# Substitution trials on an antibody Fv against a CsbD family protein

The binder covers a mostly helical surface of a CsbD family protein from Planococcaceae, where a phenylalanine and several aliphatic side chains lie among polar and charged ones. Every structure and outcome here is computed, and none is measured.

Target sequence: MAKDGFSNKVEGKLEKVSGKFKEAVGDATDNKSLEREGKKEQLKGNVQEKAGQAQQNFEDLTKDRH

Starting Fv: VH: QVQLQESGPGLVKPSQTLSLSCTVSGGSISSSGYLWSWIRQYPGKGLEWIGYIISSGGTNYNPSLKSRITISQHTSENQFSLKLNSVTVADTAVYYCARITLTFSRPKYQEIWGQGTMVTVSS VL: QSVLTQPPSASGSPGQSVTISCTGTSSDVGSLEFVSWYQHHPGKAPKLIISEGSVRASGVPDRFSGSKSGNTASLTVSGLQAEDEAEYYCSSFDGKMYRVFGGGTKLTVL

Co-folded model of the target and the binder:
Amino acid sequence: MAKDGFSNKVEGKLEKVSGKFKEAVGDATDNKSLEREGKKEQLKGNVQEKAGQAQQNFEDLTKDRH
Amino acid sequence: QVQLQESGPGLVKPSQTLSLSCTVSGGSISSSGYLWSWIRQYPGKGLEWIGYIISSGGTNYNPSLKSRITISQHTSENQFSLKLNSVTVADTAVYYCARITLTFSRPKYQEIWGQGTMVTVSS
Amino acid sequence: QSVLTQPPSASGSPGQSVTISCTGTSSDVGSLEFVSWYQHHPGKAPKLIISEGSVRASGVPDRFSGSKSGNTASLTVSGLQAEDEAEYYCSSFDGKMYRVFGGGTKLTVL
């Protein structure tokens, strides 16, 4: 199921927030595995957000063409 | 469905240790991905965070209470507990336990709170 | 000391909208990345209504909305109903993942 650029951008932002939360809890509780998991989620979310922005830009270009 | 229920004494004398348990039903205290938390409130006043424990046993405590707090897991009873040492009348409050999800992924974000238990510290 | 500041009270008539603010007073809490909102009726446990500043919890009507700008988060309750009369708290986690609650706002429906 394909998602539009806006949806991917929003999901990426939410995953970044989730990853930041998880990393910070890992640090606060001395859990290196949780901290690394949070870092991975932040990276994944950042990639998804950037991909969503690029997709949104393409969608905007196609709307403007005649 | 996961439910949380606080239990413990309703009355504790000053200088004693307050001991509370939170019983988890419909889920497991050993499940990863959650903060197992204690929060308290004076009647008619604001909420104050006490601390939390994660499934690996790591803890984080409110710095104003840290020297008096122990939060522990009791996996065989599917419970987690709060011990608060050297109580005073200022520790009189409704005590809540709560499970907080470590992820904000939709649609699964939840906070599940117990009903609360009133603890009075009095001579 | 991290603090979330809320007005102590707010009021509105049925059908109107009310906005409750929550302002962080330190840099760690001022980001409000983890801000959430709770409705608390006396004698019941607090109920999560908004997470991550703007995401409604399951079963929460869309007349409850959240937003944030700078170091301030806002909860807006539109179409006020009598059952909305409650105490509302904001909460966040600071940089050491200590949970911080605002002082609460008593919402009165006139």

HC and LC mark residues of the binder's heavy and light chains, and unprefixed residues are the target's. Numbering runs sequentially along each chain.

## Trial 1: HC N60->M + HC F104->W

HC N60 in CDR-H2 grazes A28, while HC F104 in CDR-H3 rests against S18 and F21, with a backbone hydrogen bond to S18. The pair is predicted to weaken binding relative to the starting design.

The methionine settles against A28 and the tryptophan adds V17, but LC F34 loses K20 and LC M97 loses A28. The added bulk may disturb the light chain's fit, though neither substitution can be singled out.

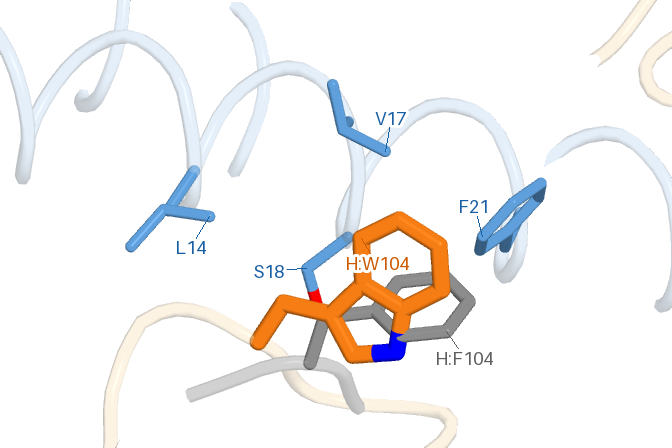
HC F104->W beside L14, V17, S18 and F21, with the old side chain gray, the new one orange and target residues blue. Here and below, any dashes link polar atoms that lie close in one sampled model; the text counts only contacts that most of the models share.

## Trial 2: HC E111->D + LC F93->Y

HC E111 in CDR-H3 has no stable contact with the target, and LC F93 in CDR-L3 lies against F21. This variant comes out ahead in the prediction, and both substitutions are carried forward.

The aspartate remains out of contact, the tyrosine keeps F21, and LC V55 now meets L14. A small adjustment in fit is plausible, but the contacts do not show which substitution helps.

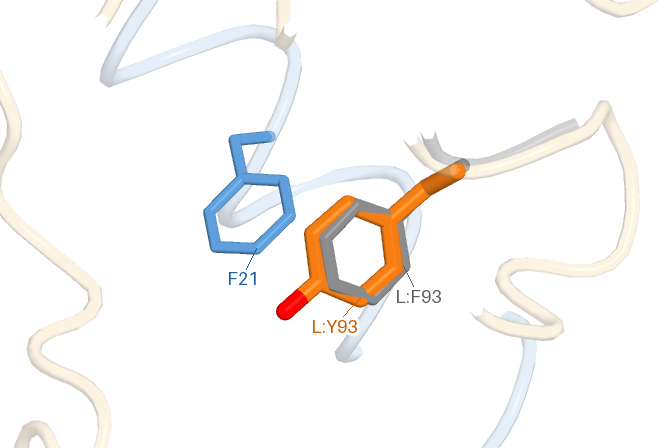
LC F93->Y beside F21.

## Trial 3: LC F34->E

LC F34 in CDR-L1 sits against V17, K20 and F21. Glutamate here is expected to reduce affinity sharply.

The binder can no longer be placed reliably on the target. Although K20 offers a positive charge nearby, a carboxylate is probably a poor replacement for a ring covering V17 and F21.

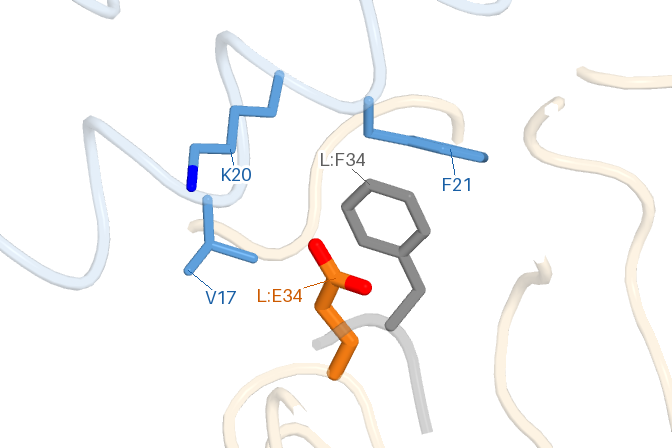
LC F34->E with V17, K20 and F21.

## Trial 4: LC F34->L + LC Y93->I

Both original rings touch F21, and LC F34 also meets V17 and K20. In the prediction, the pair falls far behind the best design so far.

No dependable arrangement of the complex emerges. Both replacements are hydrophobic, which suggests that ring size or shape matters at one or both positions.

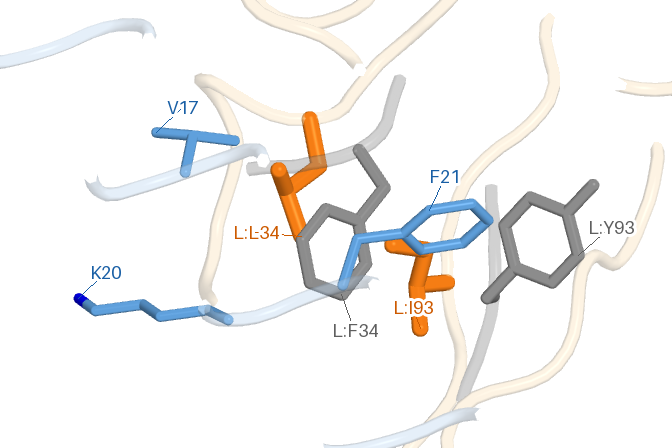
LC F34->L + LC Y93->I overlaid on the earlier design's pose, with V17, K20 and F21.

## Trial 5: HC G58->S

HC G58 in CDR-H2 only brushes T29. Serine is predicted to weaken binding greatly.

It lies against T29 and hydrogen-bonds to that residue's backbone, so the contacts do not explain the loss. The loop may need a backbone shape that glycine adopts more easily.

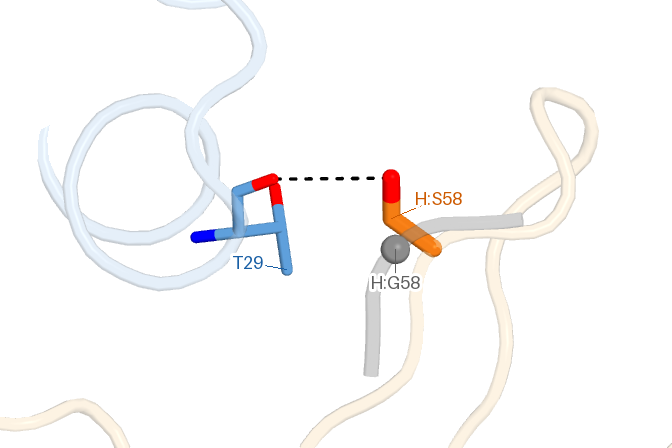
HC G58->S beside T29.

## Trial 6: HC L35->F

HC L35 in CDR-H1 contacts F21 and V25. With phenylalanine, the design comes out far behind in the prediction.

The ring reaches the same residues, but the binder shifts: HC L102 loses K22 and L34, and the salt bridge from LC E33 to K20 breaks. The larger side chain probably crowds a space that leucine already fills.

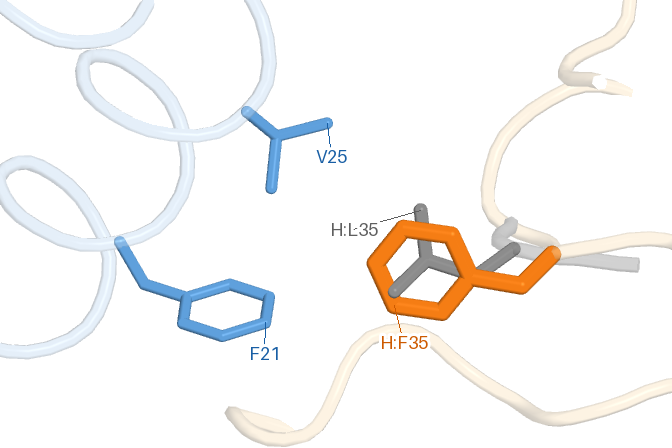
HC L35->F with F21 and V25.

## Trial 7: HC L102->M

HC L102 in CDR-H3 nestles among F21, K22, V25 and L34 and makes a backbone hydrogen bond to S18. Methionine is expected to enhance affinity, and this variant becomes the best design so far.

The contacts stay the same. An unbranched, flexible side chain may simply follow this largely nonpolar surface more closely.

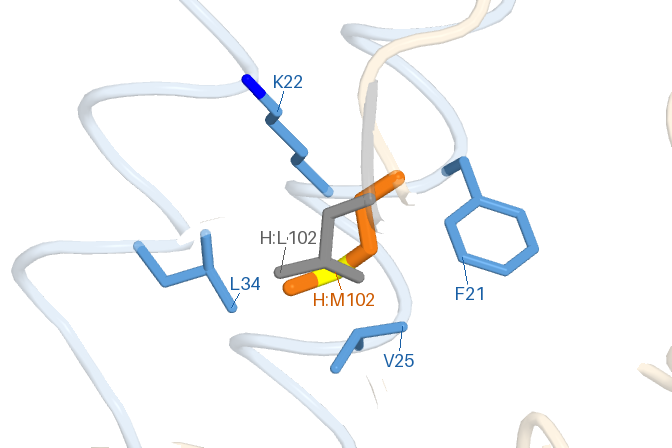
HC L102->M among F21, K22, V25 and L34.

## Trial 8: LC M97->A

LC M97 in CDR-L3 stretches across F21, A24, V25 and A28. Shortening it is predicted to weaken binding.

Alanine reaches only A24 and V25, and HC F104 no longer rests against S18, although LC E33 gains V17. The likely cost is reduced hydrophobic coverage along the helix.

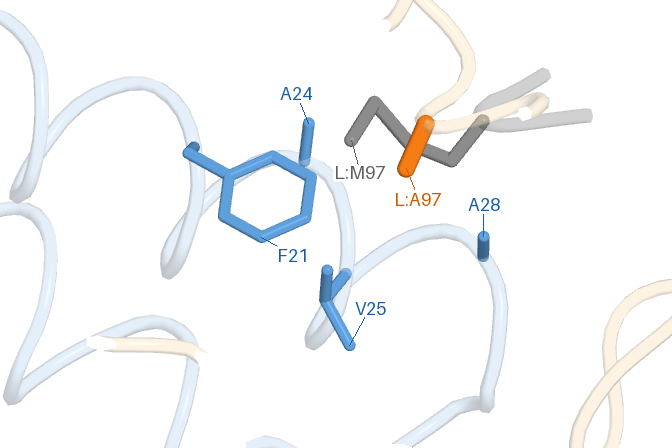
LC M97->A with F21, A24, V25 and A28.

## Trial 9: HC I54->L

HC I54 in CDR-H2 touches T29 and the loop residue N31. Predicted binding is about the same with leucine, so isoleucine stays.

Leucine keeps T29 and trades N31 for V25, apparently an even exchange between side chains of equal size.

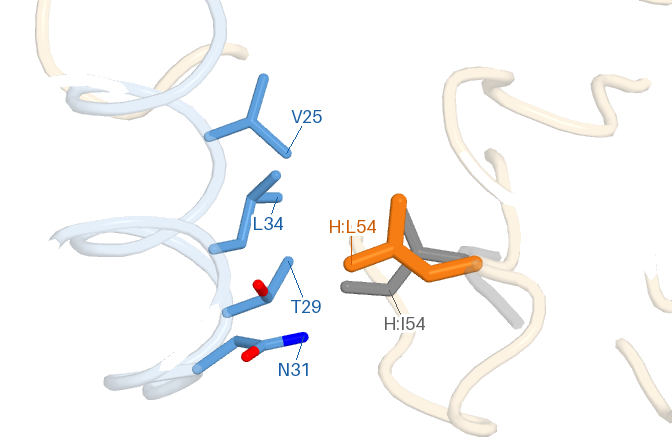
HC I54->L with V25, T29, N31 and L34.

## Trial 10: LC F34->Y + LC M97->A

LC F34 covers V17, K20 and F21, and LC M97 continues from F21 over A24, V25 and A28. Together the substitutions are expected to reduce affinity.

Tyrosine gives up K20, while alanine loses F21 and A28. Since the alanine alone also comes out behind, it may be enough to explain this result.

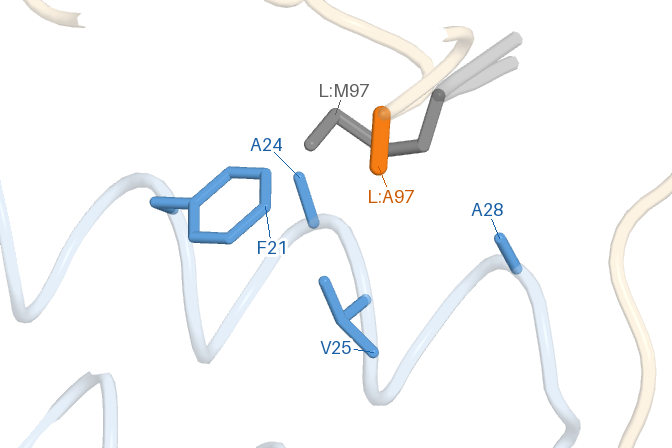
LC M97->A, from this pair, with F21, A24, V25 and A28.

## Trial 11: LC K96->M

LC K96 in CDR-L3 makes only glancing contact with A28. The prediction puts methionine far behind the best design so far.

The binder's position on the target becomes uncertain, which so slight a contact cannot explain. The lysine might support the loop's shape or contribute through its charge.

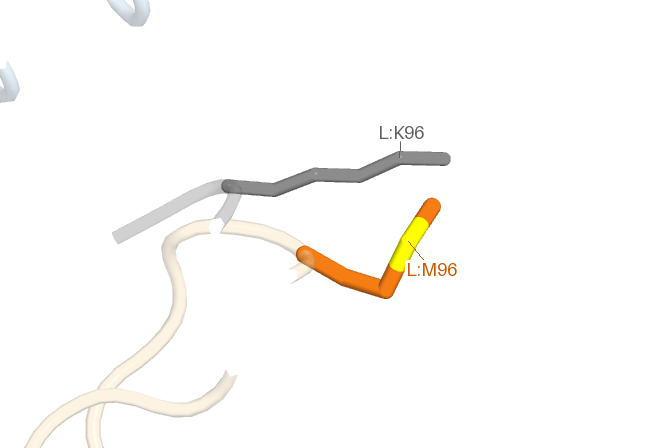
LC K96->M overlaid on the earlier design's pose, with no target residue near enough to draw.

## Trial 12: LC F34->Y

The ring of LC F34, against V17, K20 and F21, now gains a hydroxyl with no accompanying substitution. Expected affinity is essentially unchanged, and phenylalanine is retained.

Tyrosine keeps V17 and F21 but loses K20, suggesting that covering the nonpolar pair matters more. The result also points to LC M97->A as the liability in trial 10.

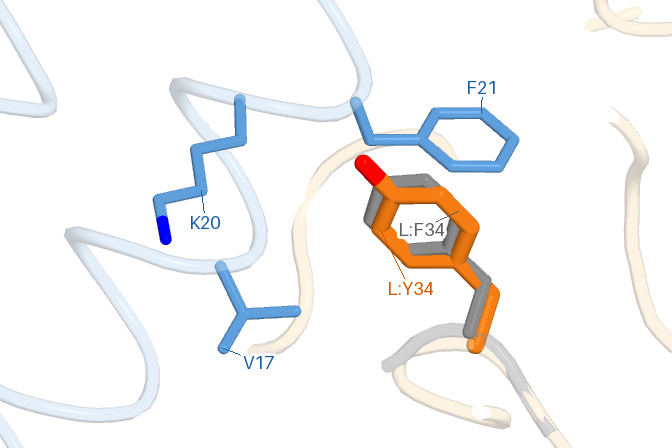
LC F34->Y with V17, K20 and F21.

## Trial 13: HC G33->L + LC F34->L

HC G33 in CDR-H1 has no lasting target contact, whereas LC F34 meets V17, K20 and F21. This combination comes out behind in the prediction.

HC L33 finds no steady partner, LC L34 holds only V17 and F21, and LC E33 loses its salt bridge to K20. The ring may help position that neighboring glutamate, though an effect of the heavy chain substitution cannot be excluded.

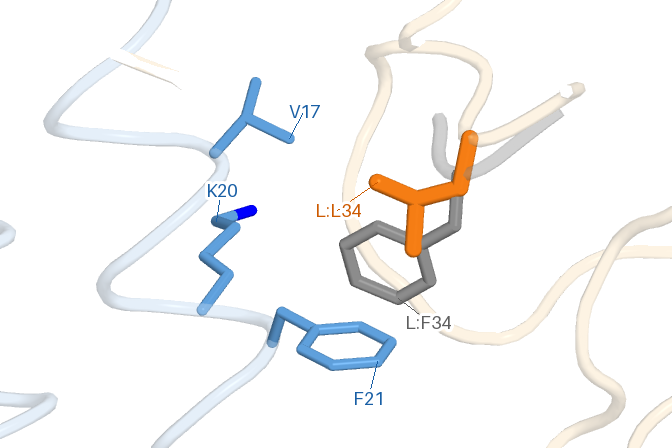
LC F34->L with V17, K20 and F21.

## Trial 14: HC S105->E + LC F34->G

HC S105 in CDR-H3 lies against L14 and E15, and LC F34 against V17, K20 and F21. Replacing both is predicted to weaken binding.

The glutamate just grazes L14, and the glycine makes no stable contact. LC E33 gains F21 but loses its salt bridge, and HC M102 loses its backbone hydrogen bond to S18. Removing the ring and placing a negative charge near E15 could each contribute.

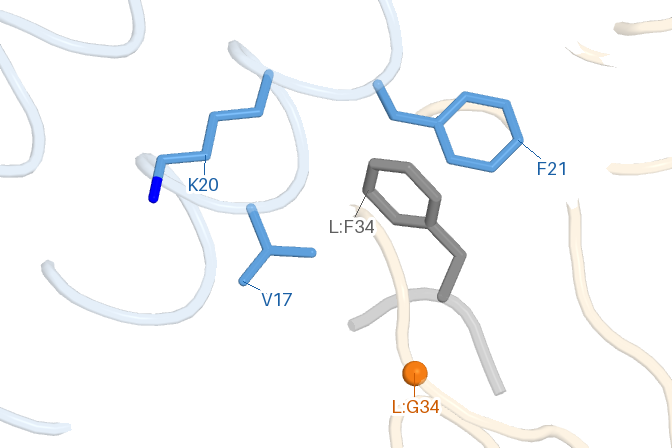
LC F34->G with V17, K20 and F21.

## Trial 15: LC E33->D

LC E33 in CDR-L1 forms the salt bridge with K20. Aspartate comes out roughly level in the prediction and is not adopted.

The shorter side chain preserves the bridge, so charge seems to matter more than reach here.

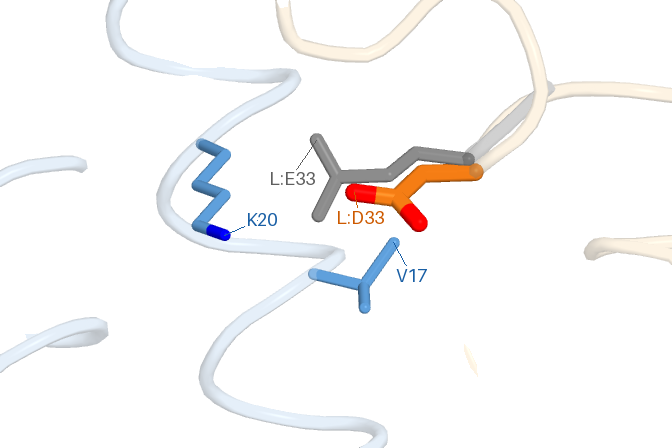
LC E33->D with V17 and K20.

## Trial 16: HC S105->G

HC S105 touches L14 and E15 at one end of the site. Glycine leaves predicted affinity about where it is, and serine stays.

Only a faint contact with L14 remains, and HC M102 loses its backbone hydrogen bond to S18. These interactions appear to add little, or their loss is offset in a way the contacts do not show.

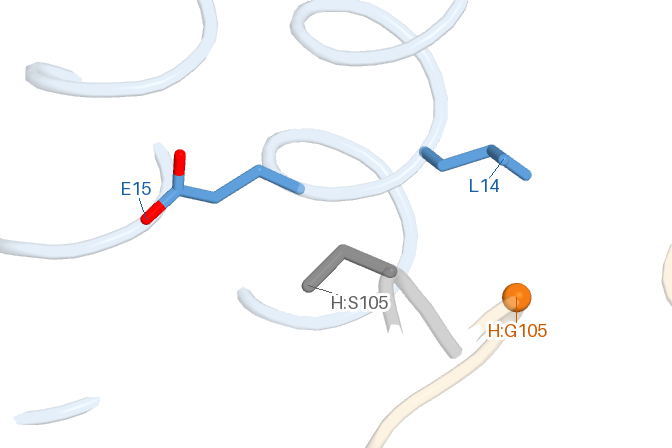
HC S105->G with L14 and E15.

## The resulting design and what the target favors

The best design overall carries HC L102->M + HC E111->D + LC F93->Y. It is predicted to bind more strongly than the starting design, with moderate confidence in the modelled interface.

Final Fv: VH: QVQLQESGPGLVKPSQTLSLSCTVSGGSISSSGYLWSWIRQYPGKGLEWIGYIISSGGTNYNPSLKSRITISQHTSENQFSLKLNSVTVADTAVYYCARITMTFSRPKYQDIWGQGTMVTVSS VL: QSVLTQPPSASGSPGQSVTISCTGTSSDVGSLEFVSWYQHHPGKAPKLIISEGSVRASGVPDRFSGSKSGNTASLTVSGLQAEDEAEYYCSSYDGKMYRVFGGGTKLTVL

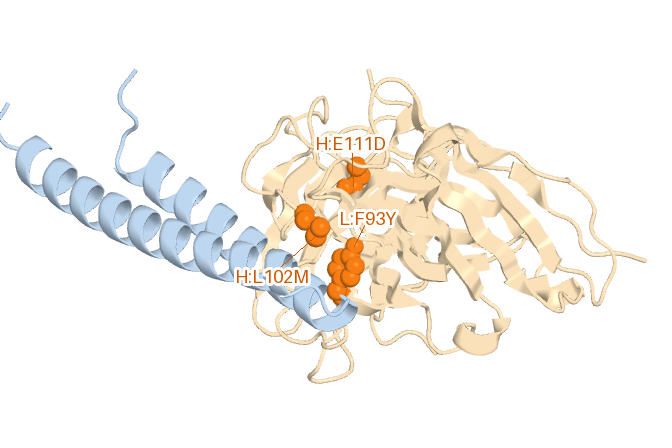
The whole final complex, with the target pale blue, the binder pale orange and side chains that differ from the start as orange spheres.

The predictions favor a closely fitted hydrophobic surface around F21 and V25. Methionine is preferred over leucine at HC 102 and over alanine at LC 97, while HC 35 suits leucine better than a bulky ring. LC 34 favors phenylalanine or tyrosine across V17 and F21. Tyrosine at LC 93 supplies another ring against F21, though its benefit is seen only together with HC D111.

Around this core, the predictions accept either acidic residue at LC 33 opposite K20, isoleucine or leucine at HC 54, and serine or glycine at HC 105. They argue against glutamate at LC 34, removing the rings at LC 34 and LC 93 together, and enlarging HC 60 and HC 104 together. They also favor keeping HC G58 and LC K96: both scarcely reach the target, yet the substitution tried at each carries a large predicted cost.